Reading the interface of a minibinder against a tetratricopeptide repeat protein

The starting design was a helical minibinder of 84 residues, set against a tetratricopeptide repeat protein from Streptomyces.

Target sequence: MSNLAGAYLAMGDLGQAIPLYERTLADSERVLGADHPDTLLSRNNLAGAYAQAGRIDDAITLLEQLVTDFERVLGPEHPHTLSARHNLALWREKAGDTAVHQPTD

Starting design: MSERAEEIFRELLRDGREFEARGPEAGDEFEEYVRRRLREIERIEDEEDRRRLLRALAAVEADLAPVYGPERLKELFRAVLEAL

The two are predicted to dock like this:
């Protein structure tokens, strides 16, 4: 399902995938602006990398901020906003399905 | 970032989304796209701009690994990272 860091996993170093996404997000914020849809997509990819690394709570937290930013910037009915809300629901289900405690439901 | 480098950066992110939307049938075209962009980025004179563009290209490859399978992208991904 979530294989966003798959190439690094194939090379045996997921730890290098996260800094790659973090640096690209910073560049996108400078080049496109924090509110640009492609910058918000870069955050979504970083959230996926966190989830792949087993940092599910961090991934959900980042995706919650992403949904808020999409709603503010693009509106609640924009396709990117709807997609982000859908992904958040999926990640929350996965966190609940693993029976890991989650303080925000 | 120079005006040319910013144009390439915007194109990389846009084109990555377009390849994702086309789905798994576009894998050969995506691999050729990456090779073309790598050659283009290598001609960018400013070292910092080149590094930013290479990171963006690598991120687009990582985004598309689930679509095409990470094994077919592995050597191109490594080539982009080695250029950093």
């Amino acid at each position: 399902m979530s294989n966003l860091a798959g190439a690094y996993l194939a090379m045996g170093d997921l730890g290098q995938a996260i800094p790659l996404y973090e640096r690209t997000l910073a560049d996108s914020e400078r080049v496109l602006g924090a509110d640009h849809p492609d910058t918000l997509l870069s955050r979504n990819n970083l959230a996926g990398a966190y989830a792949q690394a087993g940092r599910i709570d961090d991934a959900i937290t980042l995706l919650e901020q992403l949904v808020t930013d999409f709603e503010r910037v693009l509106g609640p009915e924009h396709p990117h906003t709807l997609s982000a809300r859908h992904n958040l629901a999926l990640w929350r289900e996965k966190a609940g399905d693993t029976a890991v405690h989650q303080p925000t439901d | 970032m120079s005006e040319r480098a910013e144009e390439i950066f915007r194109e990389l992110l846009r084109d990555g989304r377009e390849f994702e939307a086309r789905g798994p049938e576009a894998g050969d075209e995506f691999e050729e796209y990456v090779r073309r962009r790598l050659r283009e980025i290598e001609r960018i004179e400013d070292e910092e701009d080149r590094r930013r563009l290479l990171r963006a290209l690598a991120a687009v490859e990582a985004d598309l690994a689930p679509v095409y399978g990470p094994e077919r992208l592995k050597e191109l991904f490594r080539a982009v990272l080695e250029a950093l």

All structures and binding outcomes here were estimated by computation, and none was measured.

Binder helix 1 laid F9 against target D27, S28, V31 and L32, while its R17 formed a salt bridge with target D38. On helix 3, R52 and R55 paired with target D27, A59 and A62 met target Y21, and D63 hydrogen-bonded to that same tyrosine. Helix 4 rested F77 on target Y8, M11 and L20. Each round made substitutions in the best binder so far, called the reference, and was judged against it.

Round 1. A62L and L81V were made together. A62 had touched target Y21, while L81, on helix 4, had no lasting target contact. The variant was predicted to bind far more strongly than the starting design. L62 reached target M11 and A17 as well as Y21, and V81 stayed off the interface. Binder P70 and L73 gained target A7 and M11 respectively, while F77 lost target Y8. Leucine plausibly filled a hydrophobic space that alanine could not, although neither substitution was tested alone. Both were carried forward.

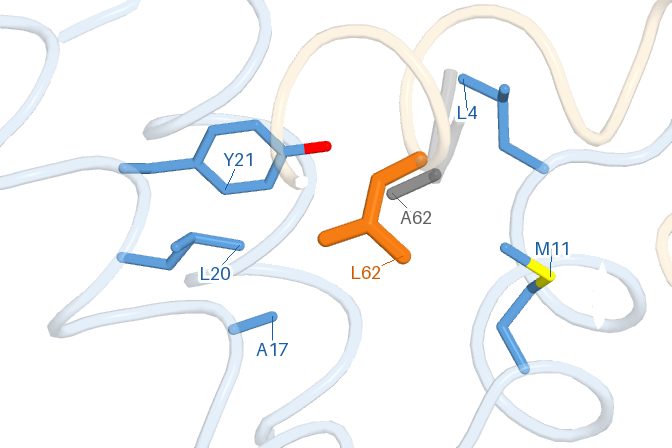
A62L near target M11, A17 and Y21, with the old side chain in gray, the new one in orange and target residues in blue. Dashes in these pictures mark polar contacts in a single prediction; the text goes by what most predictions agree on, which may be fewer bonds.

Round 2. A59Y replaced a helix 3 alanine that lay against target Y21 and T24. My read of the prediction was probably no real difference in affinity. The tyrosine kept both neighbours, reached target S42 and N45, and hydrogen-bonded to N45. Binder L62 gained target Y8, but D63 lost its hydrogen bond to target Y21, so gains and losses may have cancelled. The reference was unchanged.

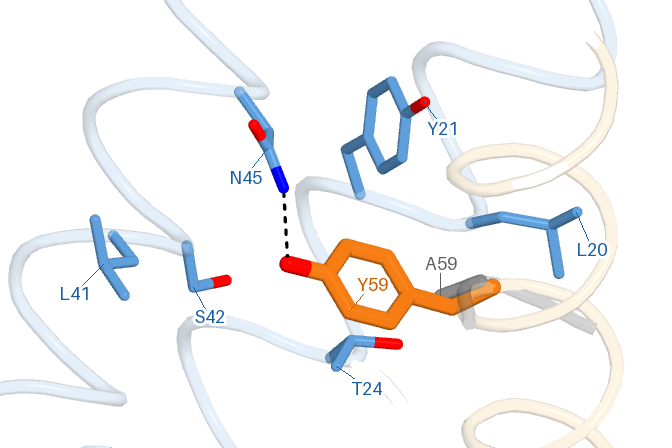
A59Y with target Y21, T24, S42 and N45.

Round 3. A59V put a small branched side chain in place of the same alanine beside target Y21 and T24. The computed effect was favorable for binding. V59 settled against target L20 and Y21, and binder L62 gained target Y8, while A58 eased away from target L20. Valine seemed to add hydrophobic packing without costing D63 its hydrogen bond. This variant became the reference.

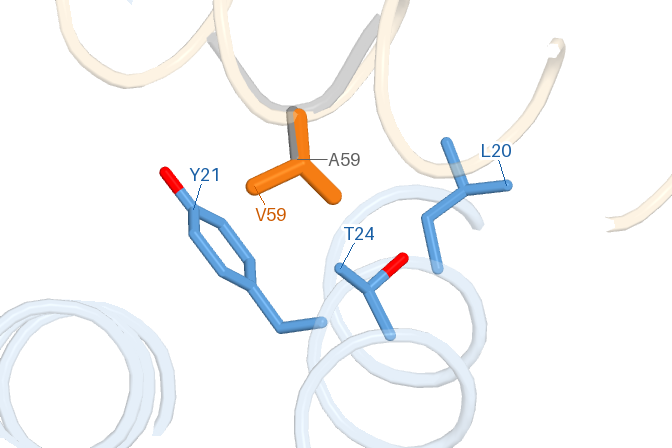
A59V with target L20, Y21 and T24.

Round 4. E61Q removed the charge from a helix 3 residue with no regular target partner. By the model, it probably made no difference to binding. The glutamine only grazed target M11, suggesting a position too peripheral for this exchange to matter. E61 was retained.

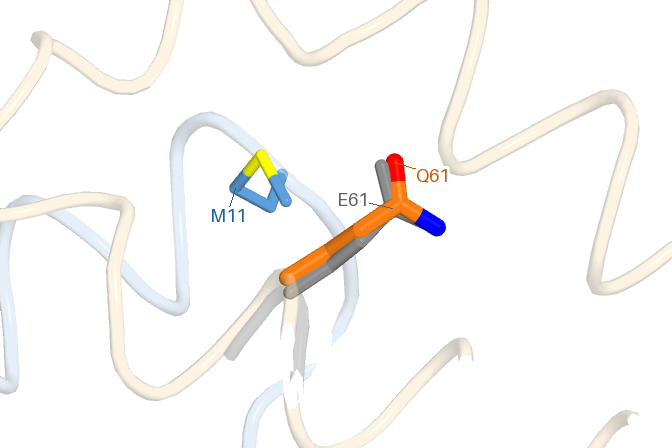
E61Q with target M11.

Round 5. L73Y and F77A changed two helix 4 residues that both leaned on target M11. When it came to this pair, predicted binding got worse. Y73 met target A10 instead, and A77 made no lasting contact. Binder L62 also lost target Y8, and P66 lost target L4 and A7. Thinner hydrophobic cover around M11 was a likely cause, though neither substitution could be singled out.

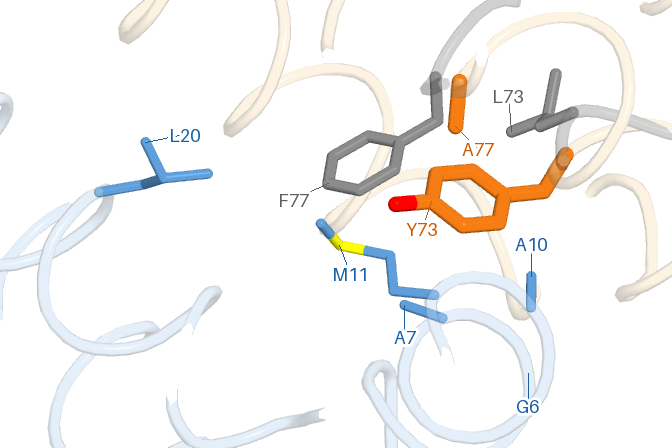
L73Y and F77A with target A7, A10, M11 and L20.

Round 6. F9I came with F77Q. In the reference, F9 lay across target T24, D27, S28 and V31, and F77 touched target M11. The variant was expected to bind far less strongly than the reference. It could not be placed reliably on the target, so there were no new contacts to read. Removing aromatic rings from two separate patches may have cost too much packing.

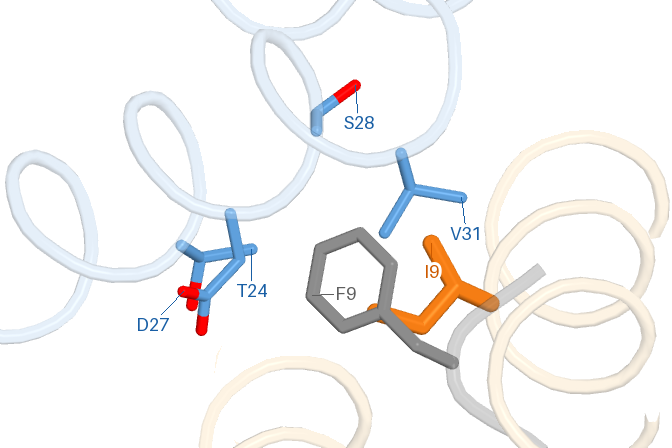
F9I with target T24, D27, S28 and V31.

Round 7. A65P replaced a helix 3 alanine resting on target M11. I read the model as showing a probable loss in affinity. P65 did not hold that contact, binder L62 lost target Y8, and P66 came away from target L4 and A7. Proline lacks the backbone NH used in helical hydrogen bonding, and placing one directly before P66 may have distorted this stretch.

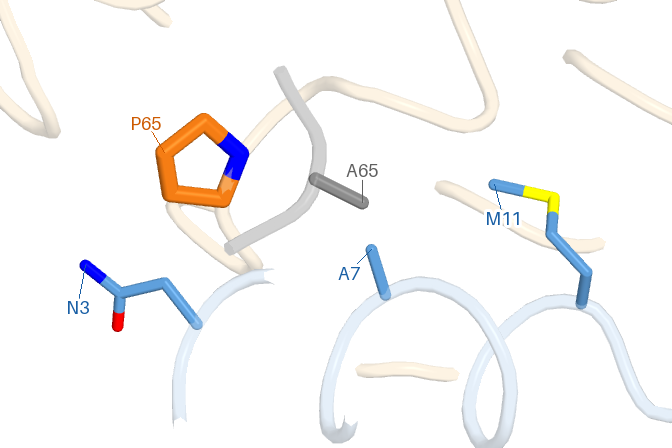
A65P with target N3, A7 and M11.

Round 8. A58S was paired with L73Y. A58, on helix 3, had only brushed target L20, while L73 sat against target M11. The predicted effect was unfavorable for binding. S58 still brushed L20, but Y73 had no stable partner, and binder P70 also lost M11. As in round 5, a variant containing Y73 had loosened the packing on that methionine, although serine's weaker helix preference could also have contributed.

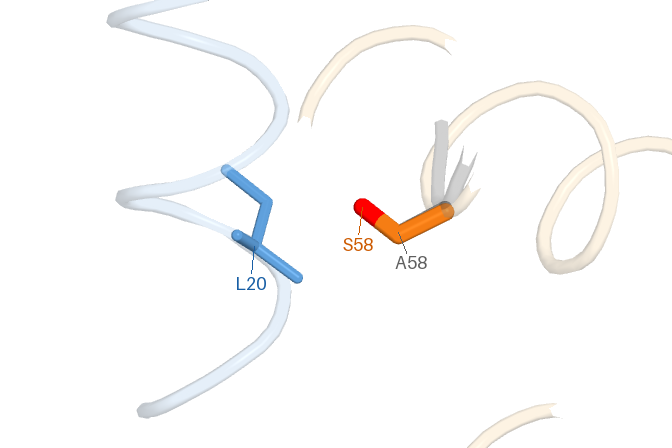
A58S with target L20.

Round 9. P66A removed the helix 3 proline that contacted target L4 and A7. It probably made no difference to modelled binding. Alanine only skimmed those two residues, which suggested that close packing here contributed little, or that alanine's ease in a helix offset its loss. The reference kept P66.

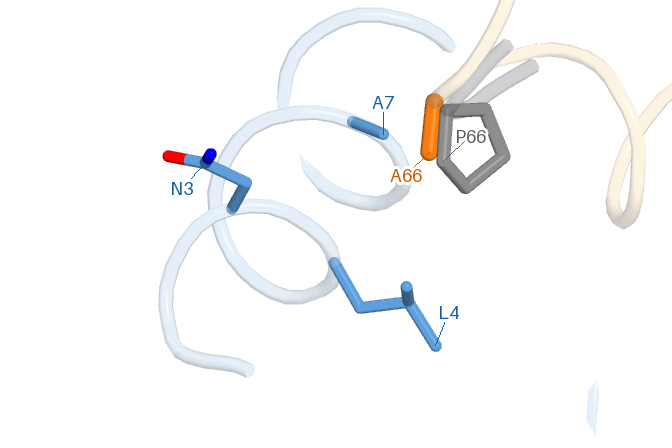
P66A with target N3, L4 and A7.

Round 10. A58P and L84F altered a helix 3 residue and the binder's C-terminal residue, each in only glancing contact with target L20. With these two, computed binding got far worse. No dependable bound arrangement emerged. A proline within helix 3 could have disturbed the segment carrying V59, L62 and D63, but harm from the added phenylalanine could not be excluded.

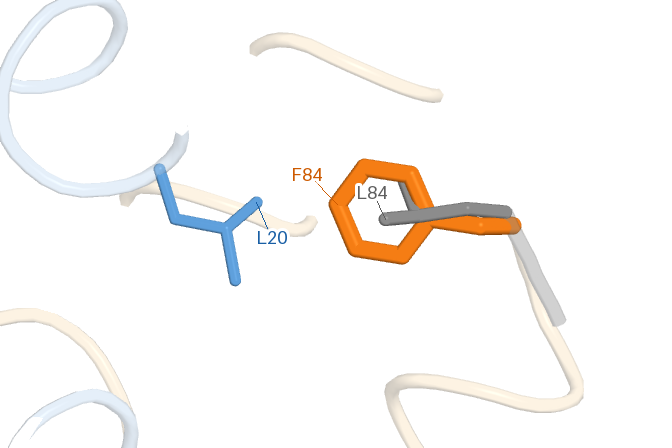
L84F with target L20.

Round 11. V59L and P66F enlarged two helix 3 residues. V59 had touched target L20 and Y21, and P66 target L4 and A7. The variant was predicted to bind much less strongly than the reference. L59 met target Y21 and T24, F66 met target N3 and L4, and binder L62 lost Y21. Disturbed packing around that tyrosine was a plausible cause, though this round could not apportion it.

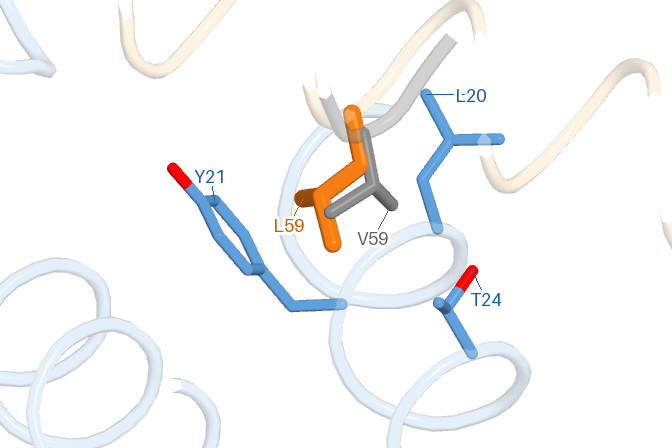
V59L with target L20, Y21 and T24.

Round 12. D63E came with L73V. D63 had hydrogen-bonded to target Y21 and N45, and L73 had covered target M11. My read of the calculation was a probable drop in affinity. E63 kept the bond to N45 and reached target L4, but lost the bond to Y21. V73 hardly reached M11, and binder P70 lost it. The longer acid, the shorter hydrophobic side chain, or both may have fitted less well.

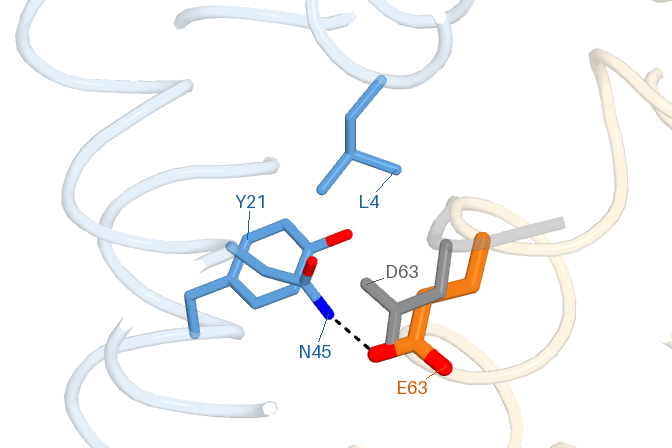
D63E with target L4, Y21 and N45.

Round 13. A65L and P70Y added bulk where A65 had touched target M11 and P70, on helix 4, had touched target A7, A10 and M11. The modelled effect on binding was unfavorable. L65 met only A7 and Y70 only A10, while binder P66 lost target L4 and A7. Neither new residue held M11, perhaps because larger side chains crowded this closely fitted region.

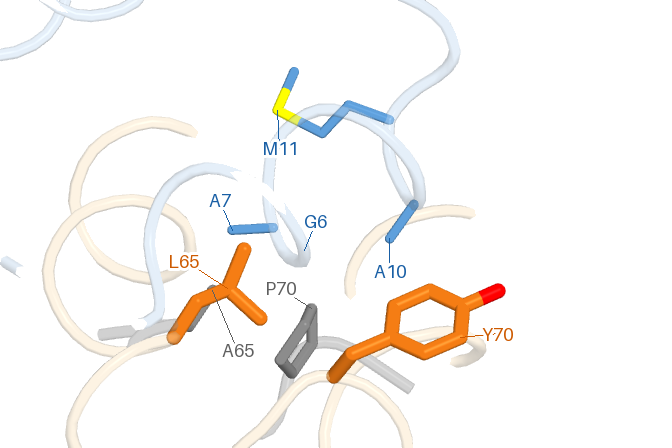
P70Y and A65L with target G6, A7, A10 and M11.

Round 14. F9K put lysine in place of the ring spanning target T24, D27, S28 and V31. According to the prediction, it probably impaired binding severely. The variant had no trustworthy placement on the target. As a lone substitution, it pointed to a need for nonpolar surface at binder position 9, which a charged side chain apparently could not meet even with target D27 nearby.

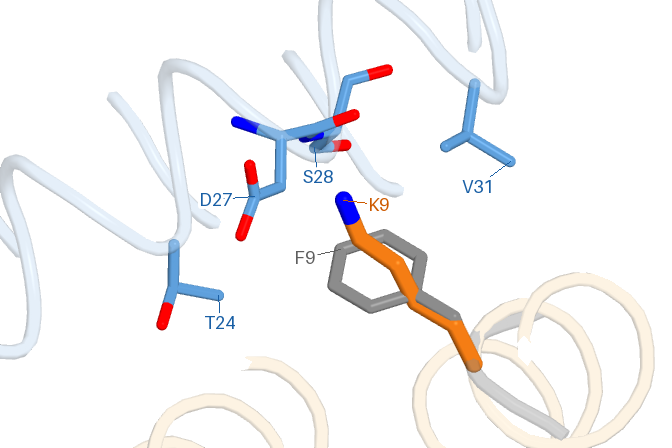
F9K laid onto the earlier design's pose, with target T24, D27, S28 and V31.

Round 15. P66F was now made alone, replacing the proline beside target L4 and A7. This time, predicted binding stayed about where it was, and the reference stood. F66 lay against L4 only. The large loss in round 11 therefore probably arose from V59L, either by itself or in combination with P66F.

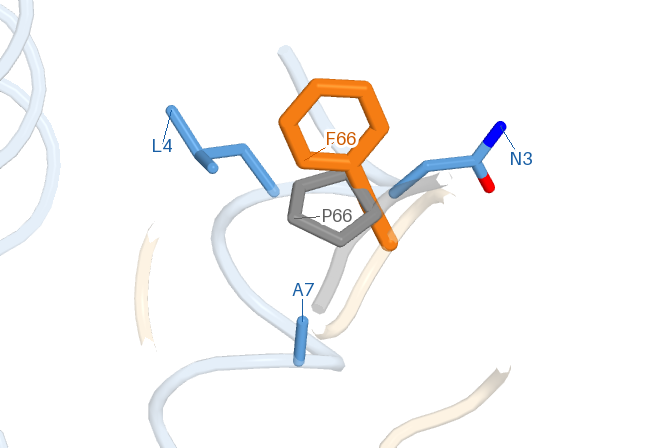
P66F with target N3, L4 and A7.

Round 16. P66V placed a branched side chain at the same site next to target L4 and A7. The variant was computed to bind about as strongly as the reference and was not adopted. V66 touched target M1 and L4. With alanine, phenylalanine and valine all matching proline, this position seemed to care little about shape.

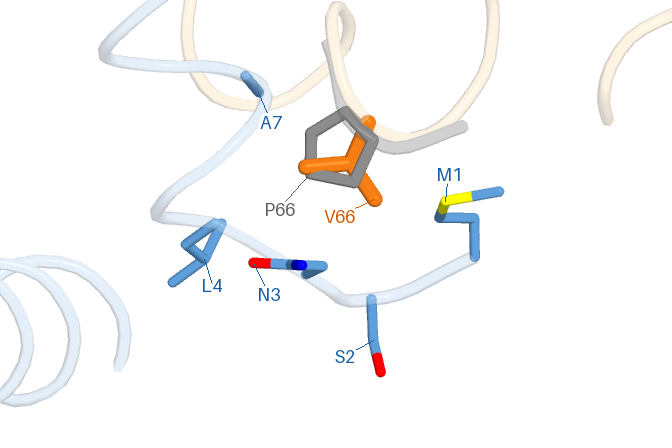
P66V with target M1, N3, L4 and A7.

Round 17. M1F changed the binder's first residue, a loop methionine in faint contact with target V31. I read the prediction as a probable large loss in affinity. Yet F1 rested more fully on V31, so the contacts did not explain the result.

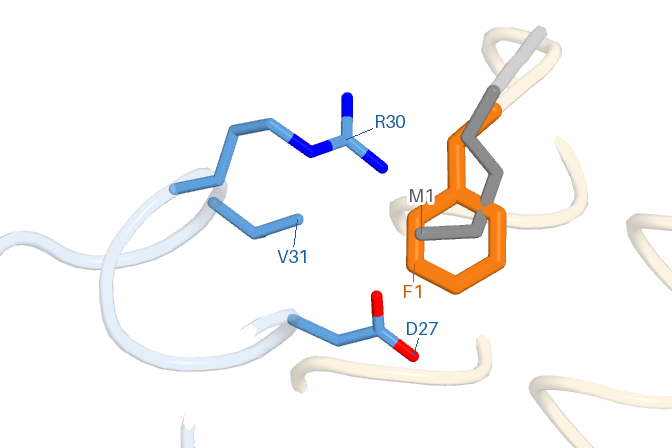
M1F with target D27, R30 and V31.

Round 18. F9L exchanged the ring over target T24, D27, S28 and V31 for an aliphatic side chain. The expected effect was neutral for binding, and F9 stayed. L9 retained D27 and V31. Set beside F9K, this suggested that hydrophobic character mattered more here than aromaticity. It left round 6 unresolved, since isoleucine differs in shape and had come with F77Q.

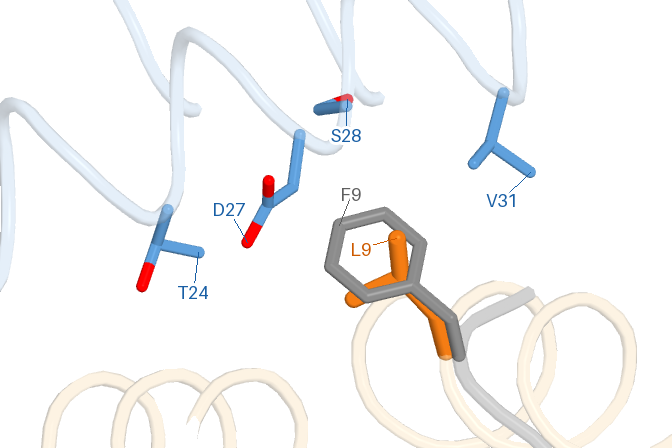
F9L with target T24, D27, S28 and V31.

Round 19. P70A replaced the proline lying against target A7, A10 and M11. It probably left predicted binding unchanged and was not kept. A70 held A7 and M11, and binder M1 settled onto target V31. A small residue that preserved the M11 contact seemed sufficient.

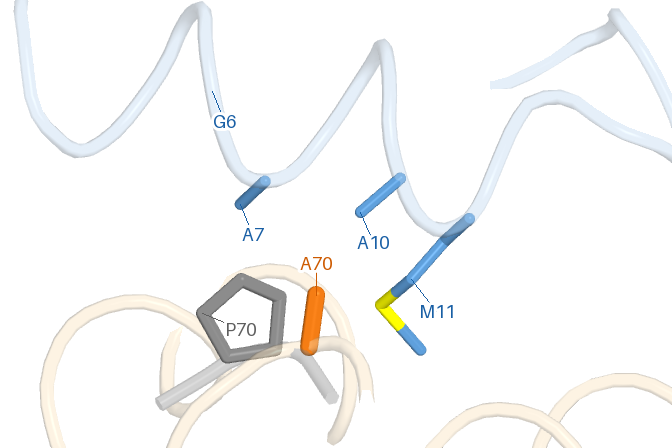
P70A with target A7, A10 and M11.

The best design overall was the reference from round 3, carrying A59V, A62L and L81V. It was predicted to bind far better than the start, with a confidently modelled interface.

Final design: MSERAEEIFRELLRDGREFEARGPEAGDEFEEYVRRRLREIERIEDEEDRRRLLRALAVVELDLAPVYGPERLKELFRAVVEAL

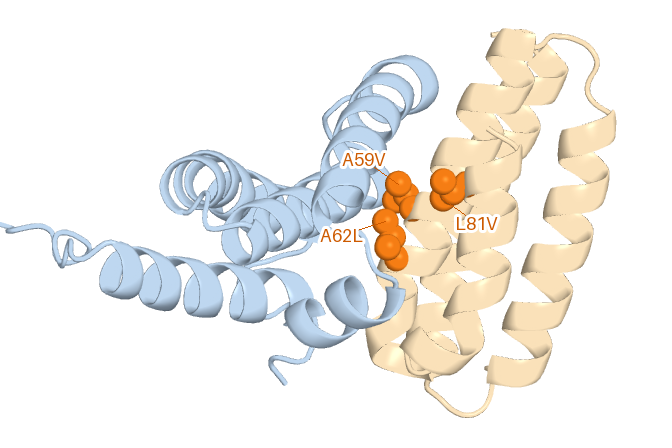
The final complex, with the target in pale blue, the binder in pale orange and side chains changed from the start as orange spheres.

The predictions favored close hydrophobic packing over target Y8, M11, A17, L20 and Y21, supplied by valine at binder position 59 and leucine at 62. Beside them, the short acid D63 hydrogen-bonded to target Y21 and N45. Around target M11, the favored arrangement had small binder residues at 65 and 70, backed by L73 and F77. On helix 1, position 9 called for a hydrophobic residue such as phenylalanine or leucine. Binder R17 and R52 kept salt bridges to target D38 and D27, though their worth was never tested. Position 66 tolerated varied side chains, and 61 accepted glutamine.

The predictions argued against lysine at binder position 9, phenylalanine at 1 and proline at 65. With less certainty, because the substitutions came in pairs, they also disfavored proline at 58, leucine at 59, glutamate at 63, added bulk at 65 and 70, and the replacements tried for L73 and F77.